Engineer: The target is a DUF4034 domain-containing protein from Betaproteobacteria: MINIGSLTLDKQDGIYASYKDPKVMQPREPSEARQAVDAWLAGDYERARELYSVCVAKAALPGAGLGPNFYLSEWARHEASIGNREAFERLFAKVFASEPDAPFWRLCYARDTWTELKDEVACHDRIGTLEALLASDRWNRTLDLAPRAYAQKIATLKAWLRGEPGGPIWP

The starting antibody Fv is: VH: EVQLVESGGGLVQPGGSLRLSCAASGYTLRIKDMNWVRQAPGKGLEWMGWINTGGGSTIYADSVKGRFTFSLDTSKSTAYLQMNSLRAEDTAVYYCARSAYPLILGYWGQGTLVTVSS VL: DIQMTQSPSSLSASVGDRVTITCKASQNVNIFLAWYQQKPGKAPKALIYSALFLDSGVPYRFSGSGSGTDFTLTISSLQPEDFATYYCQQNFFYKLTFGQGTKVEIK

Predicted starting complex, target first:
Amino acid sequence: MINIGSLTLDKQDGIYASYKDPKVMQPREPSEARQAVDAWLAGDYERARELYSVCVAKAALPGAGLGPNFYLSEWARHEASIGNREAFERLFAKVFASEPDAPFWRLCYARDTWTELKDEVACHDRIGTLEALLASDRWNRTLDLAPRAYAQKIATLKAWLRGEPGGPIWP
Amino acid sequence: EVQLVESGGGLVQPGGSLRLSCAASGYTLRIKDMNWVRQAPGKGLEWMGWINTGGGSTIYADSVKGRFTFSLDTSKSTAYLQMNSLRAEDTAVYYCARSAYPLILGYWGQGTLVTVSS
Amino acid sequence: DIQMTQSPSSLSASVGDRVTITCKASQNVNIFLAWYQQKPGKAPKALIYSALFLDSGVPYRFSGSGSGTDFTLTISSLQPEDFATYYCQQNFFYKLTFGQGTKVEIK
Repeated sequence: MINIGSLTLDKQDGIYASYKDPKVMQPREPSEARQAVDAWLAGDYERARELYSVCVAKAALPGAGLGPNFYLSEWARHEASIGNREAFERLFAKVFASEPDAPFWRLCYARDTWTELKDEVACHDRIGTLEALLASDRWNRTLDLAPRAYAQKIATLKAWLRGEPGGPIWP
Repeated sequence: EVQLVESGGGLVQPGGSLRLSCAASGYTLRIKDMNWVRQAPGKGLEWMGWINTGGGSTIYADSVKGRFTFSLDTSKSTAYLQMNSLRAEDTAVYYCARSAYPLILGYWGQGTLVTVSS
Repeated sequence: DIQMTQSPSSLSASVGDRVTITCKASQNVNIFLAWYQQKPGKAPKALIYSALFLDSGVPYRFSGSGSGTDFTLTISSLQPEDFATYYCQQNFFYKLTFGQGTKVEIK
């Protein structure tokens, strides 16, 4: 099994916890997810926020494919993209309240701090928190992404902070 | 309705130059990044690279590095692809594309055809 | 660089058939694999991301599976609107790469 935030995948057979339940269909994004992105891009932020709230609520139901934190983190990134730091921090606080020891979300948080808010100092600090978590026993090395995958993505983010080339970061 | 629209394609001689535009319509937010993808006639999709002005870097595929330049005019919500030293193998439909979510390109333009022929 | 190899390159099938398309990565891409559908003269359309998850509005006859290097797209009962070319794409490594495509044609 591979953990990616609140989503657990079986490396050998795919997602067991959500996908193999006979009541769970093939996982599919709710229509509200695309609608939220479309509304955000069109500048209809209040509608987009309402749609993200629906996505989060649907993702919290038993048998949902993606967990709420995927939508909370995407929503947070959008809020950061328009300079709404208070909403960005509040939404990620919810992510960390439910998953305090998830390197995946710590990476997303650090990345968005730089790419959306342009806060170099805070980004370095959040990288430091992520590196400390990766060095600890508080996360599931056997079920999460390989430690080298996180190290590679951190190196990319550090290169960006130095103004050096590197590929996209894709948690 | 949000849309991406490419323009600027046409016939050009080998060694020539051409600039493509990718305009975002229905957007009120300024675009910070764009992917470019091309497709030669009867062939598959080729990712050409990614421009990011929001803190990430610009990345070019090896096939176009040094000849093609991406740029982004955030005030016009328009991405540009400057193509120099064009070759016959650059003949393709050129698409701009952006992610709808992380991990998938969910927004695509209709494409614009570039023909490089003597 | 990472290579994405699809099999088969083309296939002929009838409406109602079960169709299976495979995608093999030259290196481990974990679950970071997307599938696209493209009809002649049109831009690609997103189908599946993270190997398994259908994009919104995609019919449930489409399913994805796999992780690591071996991935599968399945159409459980082919419909007339499904005759198209299908592409896989990895987005784990810096240079995003597409498979060469699989053309699904009417028999």

Where does it sit?

Analyst: Across a helical stretch around target R34 and L41, the loop from Q26 to E29, and a region from W160 to P171. Numbering is sequential along each chain, and residues without a heavy-chain or light-chain label are the target's. None of these binders has been made or tested; structures and outcomes alike are computed.

Engineer: Heavy-chain G106 hydrogen-bonds to R34 through its backbone. True or false: heavy-chain G106Y would boost predicted affinity.

Analyst: False; predicted affinity goes down. The tyrosine lies against R34 and hydrogen-bonds to it, but the backbone bond disappears and heavy-chain Y101 loses A33 and V37. The ring probably displaces the loop. The starting design remains the current lead.

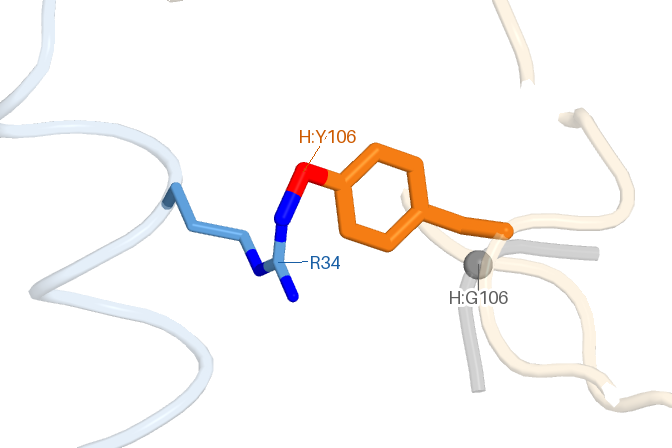
Heavy-chain G106Y beside target R34, with the old side chain gray, the new one orange and the target blue. Here and below, any dashes link polar atoms that lie close in one sampled model; the text goes by what most predictions agree on, which may be fewer bonds.

Engineer: Heavy-chain S57 touches P165 and hydrogen-bonds to the G166 backbone, while light-chain F32 rests on P171. What is the expected affinity change for heavy-chain S57F with light-chain F32Q?

Analyst: A large decrease, so neither stays. The new phenylalanine reaches W160, G167 and P168 but gives up the hydrogen bond, and the glutamine finds no steady partner. Either loss could be responsible.

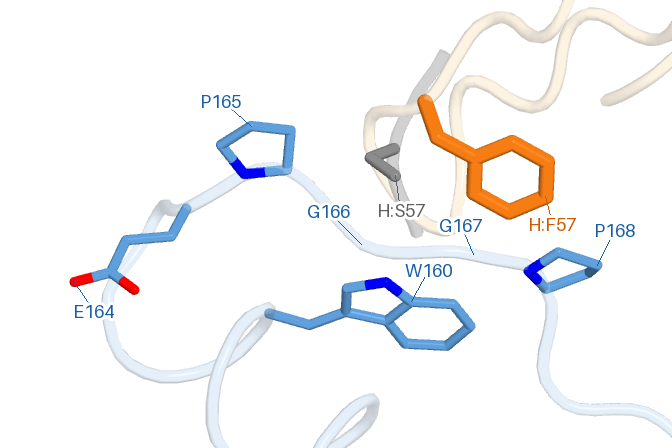
Heavy-chain S57F with target W160 and E164 through P168.

Engineer: Heavy-chain A100 touches R34, and light-chain F53 contacts L7, P27, G65 and L66. Does heavy-chain A100Y with light-chain F53I leave predicted affinity intact?

Analyst: No, it is actually predicted to increase, and both enter the current lead. The tyrosine lies along A33, R34 and V37, hydrogen-bonding to the A33 and R34 backbones. The isoleucine keeps the old contacts except L7. Fuller coverage of the helix may explain the gain, though neither mutation is isolated.

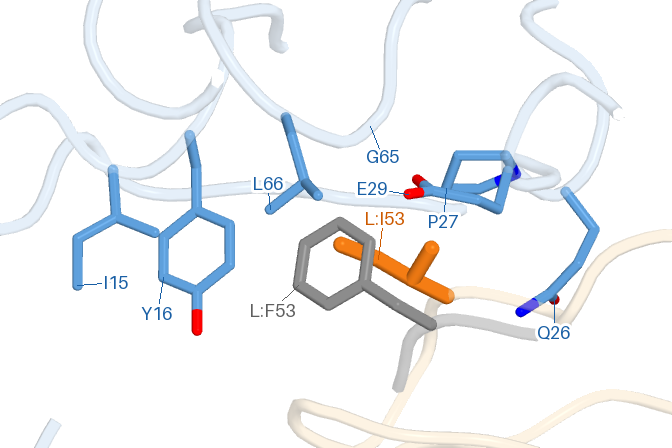
Light-chain F53I among target P27, G65 and L66.

Engineer: Heavy-chain Y27 leans on L41. True or false: heavy-chain Y27P would raise modelled affinity.

Analyst: False; modelled affinity stays about level, and the current lead stands. Proline only grazes L41, A42 and G43, and heavy-chain T28 loses its backbone bond to L41. The contacts don't explain why this costs so little.

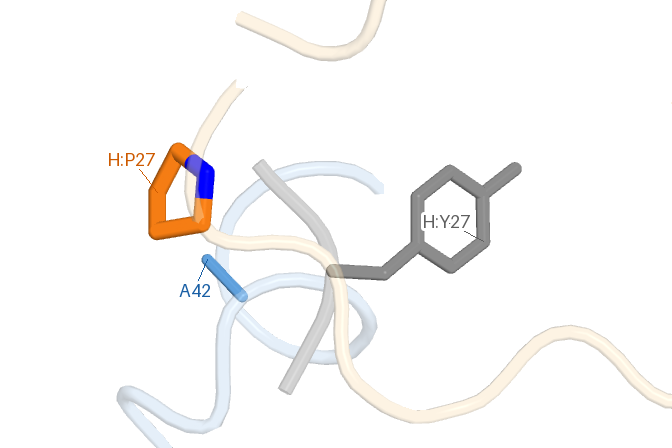
Heavy-chain Y27P near target A42, with the old binder laid onto the new pose.

Engineer: Heavy-chain Y100 covers A33, R34 and V37, and light-chain I53 meets P27, G65 and L66. How should affinity change with heavy-chain Y100N plus light-chain I53L?

Analyst: It is predicted to fall sharply, so both are dropped. Asparagine merely brushes R34, V37 and E74, while leucine contacts P27, R28, E29 and L66. Losing the ring and its hydrogen bonds is a plausible cause, but the leucine may contribute.

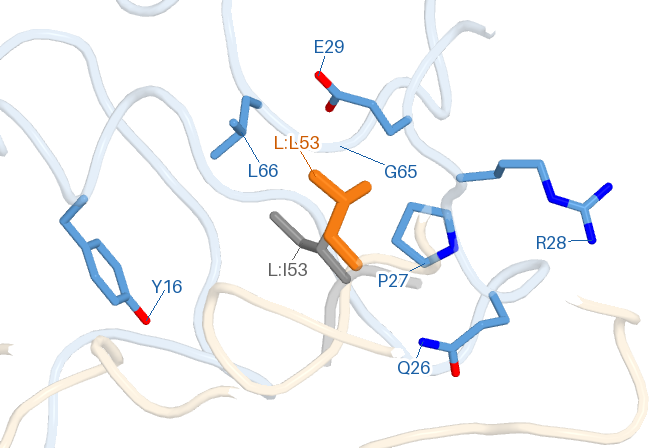
Light-chain I53L with target P27, R28, E29, G65 and L66.

Engineer: Does heavy-chain G106Q, replacing the glycine whose backbone bonds to R34, leave computed affinity intact?

Analyst: Yes, computed affinity is essentially intact, though the current lead keeps glycine. Glutamine hardly reaches R34, and heavy-chain Y100 loses its bonds to the helix backbone. Nothing in the contacts shows what compensates.

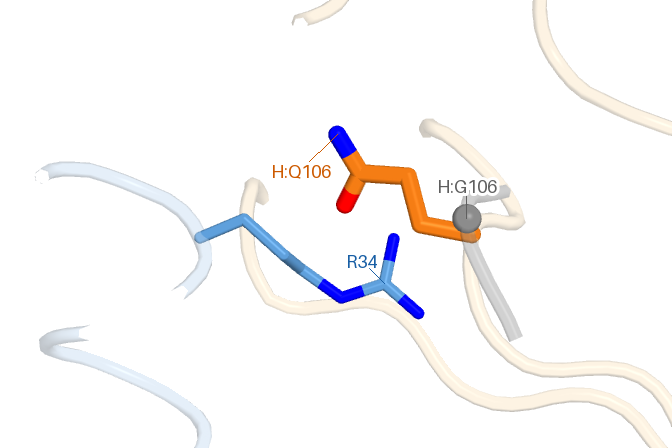
Heavy-chain G106Q beside target R34.

Engineer: Heavy-chain L29 touches W40. Heavy-chain Y101 hydrogen-bonds to E29 and also contacts F70 and E74. True or false: heavy-chain L29S with heavy-chain Y101F would strengthen predicted binding.

Analyst: True, predicted affinity goes up, and both join the current lead. The serine hydrogen-bonds to the W40 backbone and pairs backbone to backbone with L41. The phenylalanine loses the E29 bond but nestles among E29, A33, V37, F70, Y71 and E74. A small polar residue may suit the exposed backbone, and a nonpolar ring the partly aromatic patch; their shares are unknown.

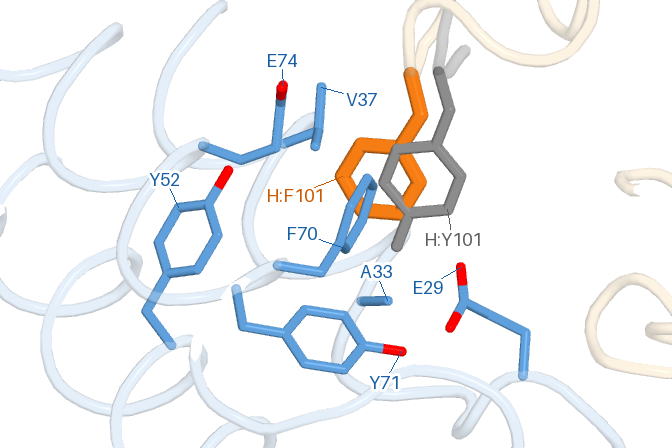
Heavy-chain Y101F among target E29, A33, V37, F70, Y71 and E74.

Engineer: Heavy-chain I59 now just skims G166 and G167. What affinity change is expected for heavy-chain I59L?

Analyst: None to speak of, so isoleucine stays. Leucine only skims G167. Similar side chains at such a light contact are probably interchangeable.

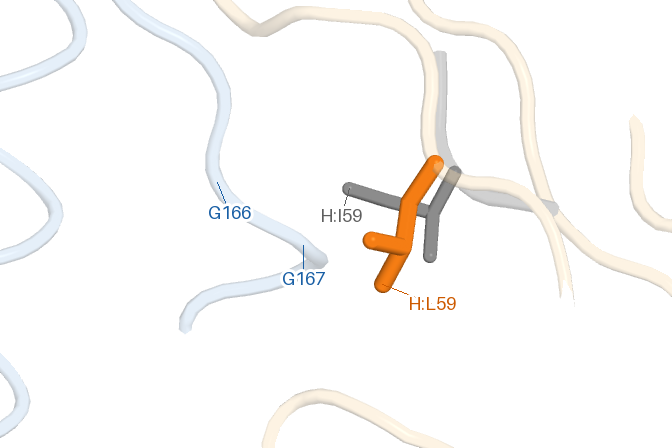
Heavy-chain I59L beside target G166 and G167.

Engineer: Heavy-chain G106 still makes its backbone bond to R34. Does heavy-chain G106Q leave predicted affinity intact in the current lead?

Analyst: No, predicted affinity drops, and glycine stays. Glutamine again scarcely meets R34. Heavy-chain Y100 loses its R34 contact and a hydrogen bond to E29, and heavy-chain F101 loses V37. Given the earlier neutral trial, the cost seems to depend on the surrounding residues.

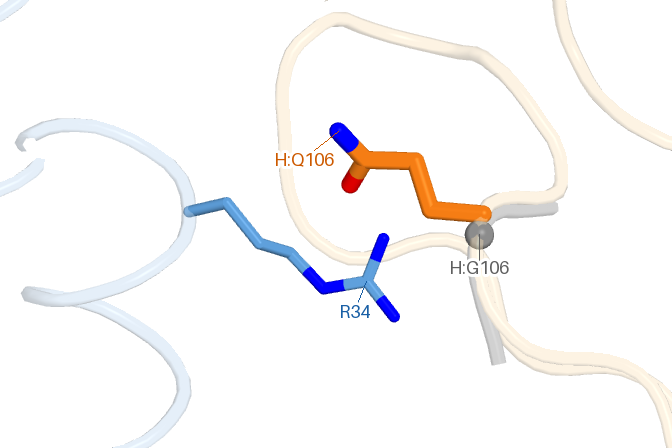
Heavy-chain G106Q next to target R34.

Engineer: Light-chain F32 rests on P171. True or false: light-chain F32I would boost computed affinity.

Analyst: False; computed affinity goes down, and the mutation is discarded. Isoleucine contacts W170 instead, and heavy-chain F101 loses V37. A flat ring probably fits this proline and tryptophan surface better than a branched side chain.

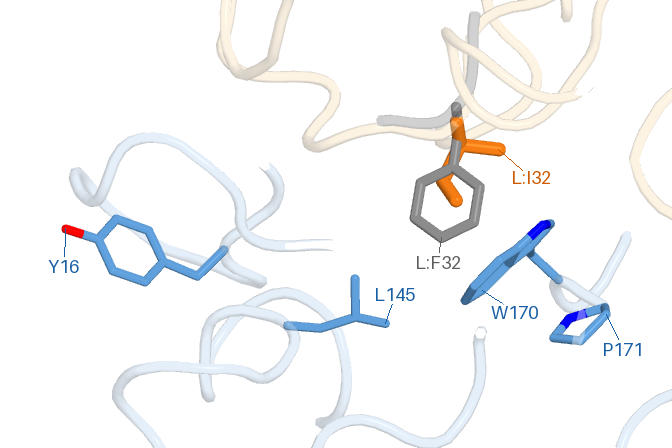
Light-chain F32I with target Y16, L145, W170 and P171.

Engineer: Heavy-chain K32 forms a salt bridge with E116, and light-chain I53 touches G65 and L66. What is the expected affinity change for heavy-chain K32R with light-chain I53F?

Analyst: A decrease, leaving the current lead unchanged. Arginine keeps the bridge and adds a bond to the T115 backbone, while phenylalanine adds L7 and P27. Those gains don't explain the decline. Losses elsewhere might, including heavy-chain V2 leaving A42 and heavy-chain F101 leaving A33.

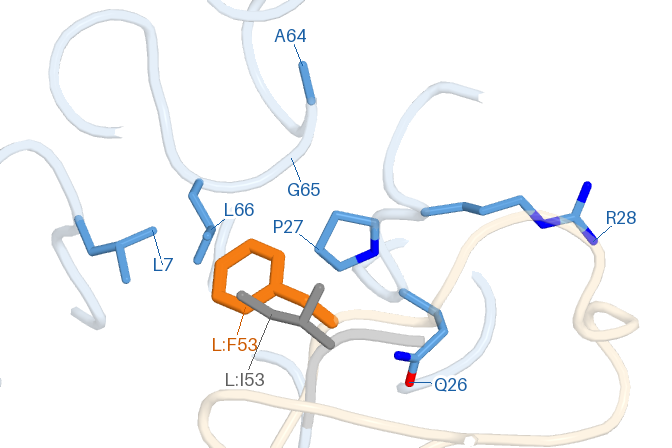
Light-chain I53F among target L7, P27, G65 and L66.

Engineer: Heavy-chain Y100 bonds to E29 and lies on R34 and V37. Heavy-chain F101 spans E29, A33, V37, F70, Y71 and E74. Does heavy-chain Y100P with heavy-chain F101S preserve modelled affinity?

Analyst: No, modelled affinity drops, so both rings stay. Proline keeps V37 and makes a backbone bond to R77, but serine only brushes F70 and E74. Light-chain D55 also loses its salt bridge with R34. The smaller residues likely leave this surface underfilled.

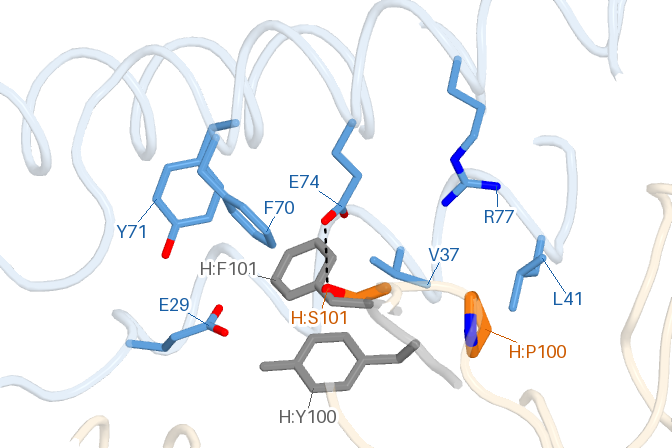
Heavy-chain Y100P and F101S with target V37, F70, Y71, E74 and R77.

Engineer: The heavy-chain G55 backbone hydrogen-bonds to W114. True or false: heavy-chain G55A would raise predicted affinity.

Analyst: True, predicted affinity rises, and this becomes the current lead. Alanine keeps the bond and adds contact with W160. Heavy-chain S57 trades P165 for W160, and heavy-chain K32 gains a bond to the T115 backbone. The methyl group probably fills a small gap beside W160.

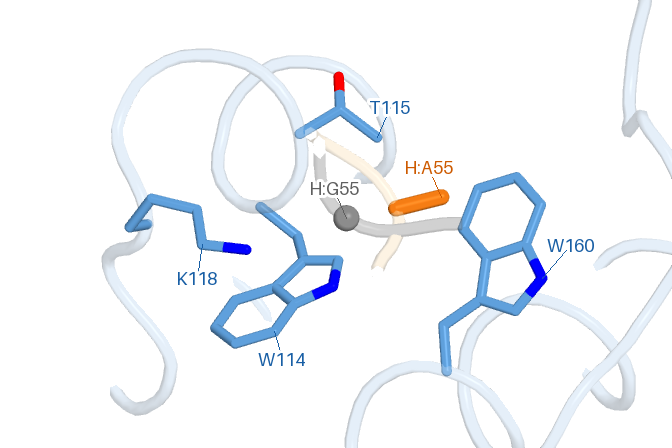
Heavy-chain G55A among target W114, T115, K118 and W160.

Engineer: Heavy-chain S29 bonds to the W40 and L41 backbones, and light-chain F32 now sits against W170. What affinity change is expected from heavy-chain S29D plus light-chain F32L?

Analyst: Essentially none, and neither is adopted. Aspartate keeps the L41 contacts but loses the W40 bond, and leucine only grazes W170. The lost interactions may be dispensable here, though the pairing could hide opposing effects.

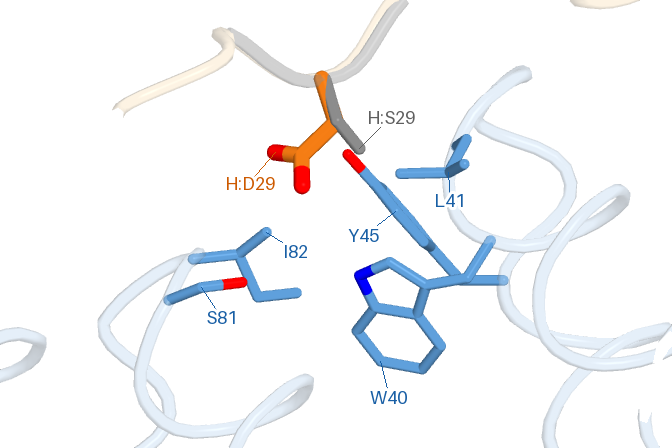
Heavy-chain S29D with target W40, L41 and Y45.

Engineer: Heavy-chain W50 lies against W160, G167 and P168, while heavy-chain S99 just reaches P171. Does heavy-chain W50V with heavy-chain S99V leave predicted affinity intact?

Analyst: No, predicted affinity falls, and the current lead holds. Neither valine makes lasting target contact. Heavy-chain A55 loses its W114 bond, heavy-chain K32 its T115 bond, and heavy-chain S57 its W160 contact. Removing the broad tryptophan plausibly loosens this whole patch, although its effect isn't isolated.

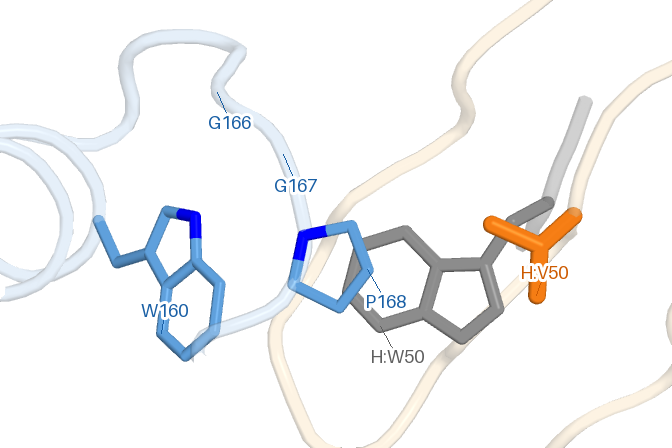
Heavy-chain W50V with target W160, G166, G167 and P168.

Engineer: Which design comes out best overall?

Analyst: The one carrying heavy-chain L29S, G55A, A100Y and Y101F with light-chain F53I. It is predicted to bind far better than the start, with a confidently modelled interface: VH: EVQLVESGGGLVQPGGSLRLSCAASGYTSRIKDMNWVRQAPGKGLEWMGWINTGAGSTIYADSVKGRFTFSLDTSKSTAYLQMNSLRAEDTAVYYCARSYFPLILGYWGQGTLVTVSS VL: DIQMTQSPSSLSASVGDRVTITCKASQNVNIFLAWYQQKPGKAPKALIYSALILDSGVPYRFSGSGSGTDFTLTISSLQPEDFATYYCQQNFFYKLTFGQGTKVEIK

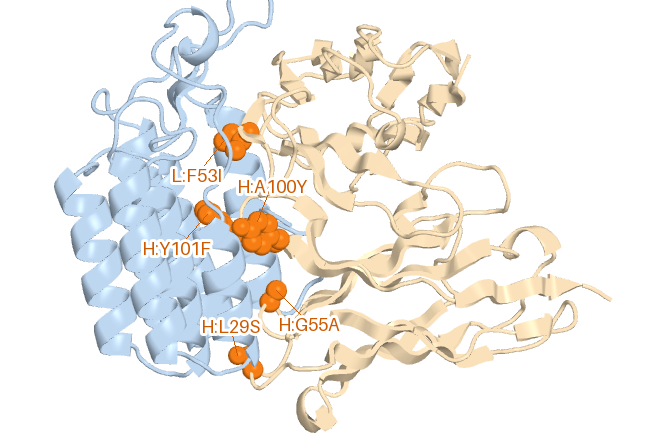
The final complex, with the target pale blue, the binder pale orange and side chains that differ from the start as orange spheres.

Engineer: What does this target want from a binder?

Analyst: The predictions favor aromatic rings at heavy-chain 100 and 101, covering the R34 helix and the patch of F70, Y71 and E74. Around W160, they favor tryptophan at heavy-chain 50 and alanine at heavy-chain 55, with serine at heavy-chain 57 bonding to G166. They also lean toward a small polar residue at heavy-chain 29, isoleucine at light-chain 53 and phenylalanine at light-chain 32. Among the retained mutations, only the alanine's benefit is isolated.

The modelled interface also rests on salt bridges from heavy-chain K32 to E116 and light-chain D55 to R34, and on backbone pairing of light-chain L54 with P27 and E29. Heavy-chain 27 and 59 tolerate the substitutions tried.

The predictions argue against shrinking the central aromatics or replacing glycine at heavy-chain 106, where larger residues are neutral at best. Added local contacts can coincide with weaker predicted binding when others are lost elsewhere.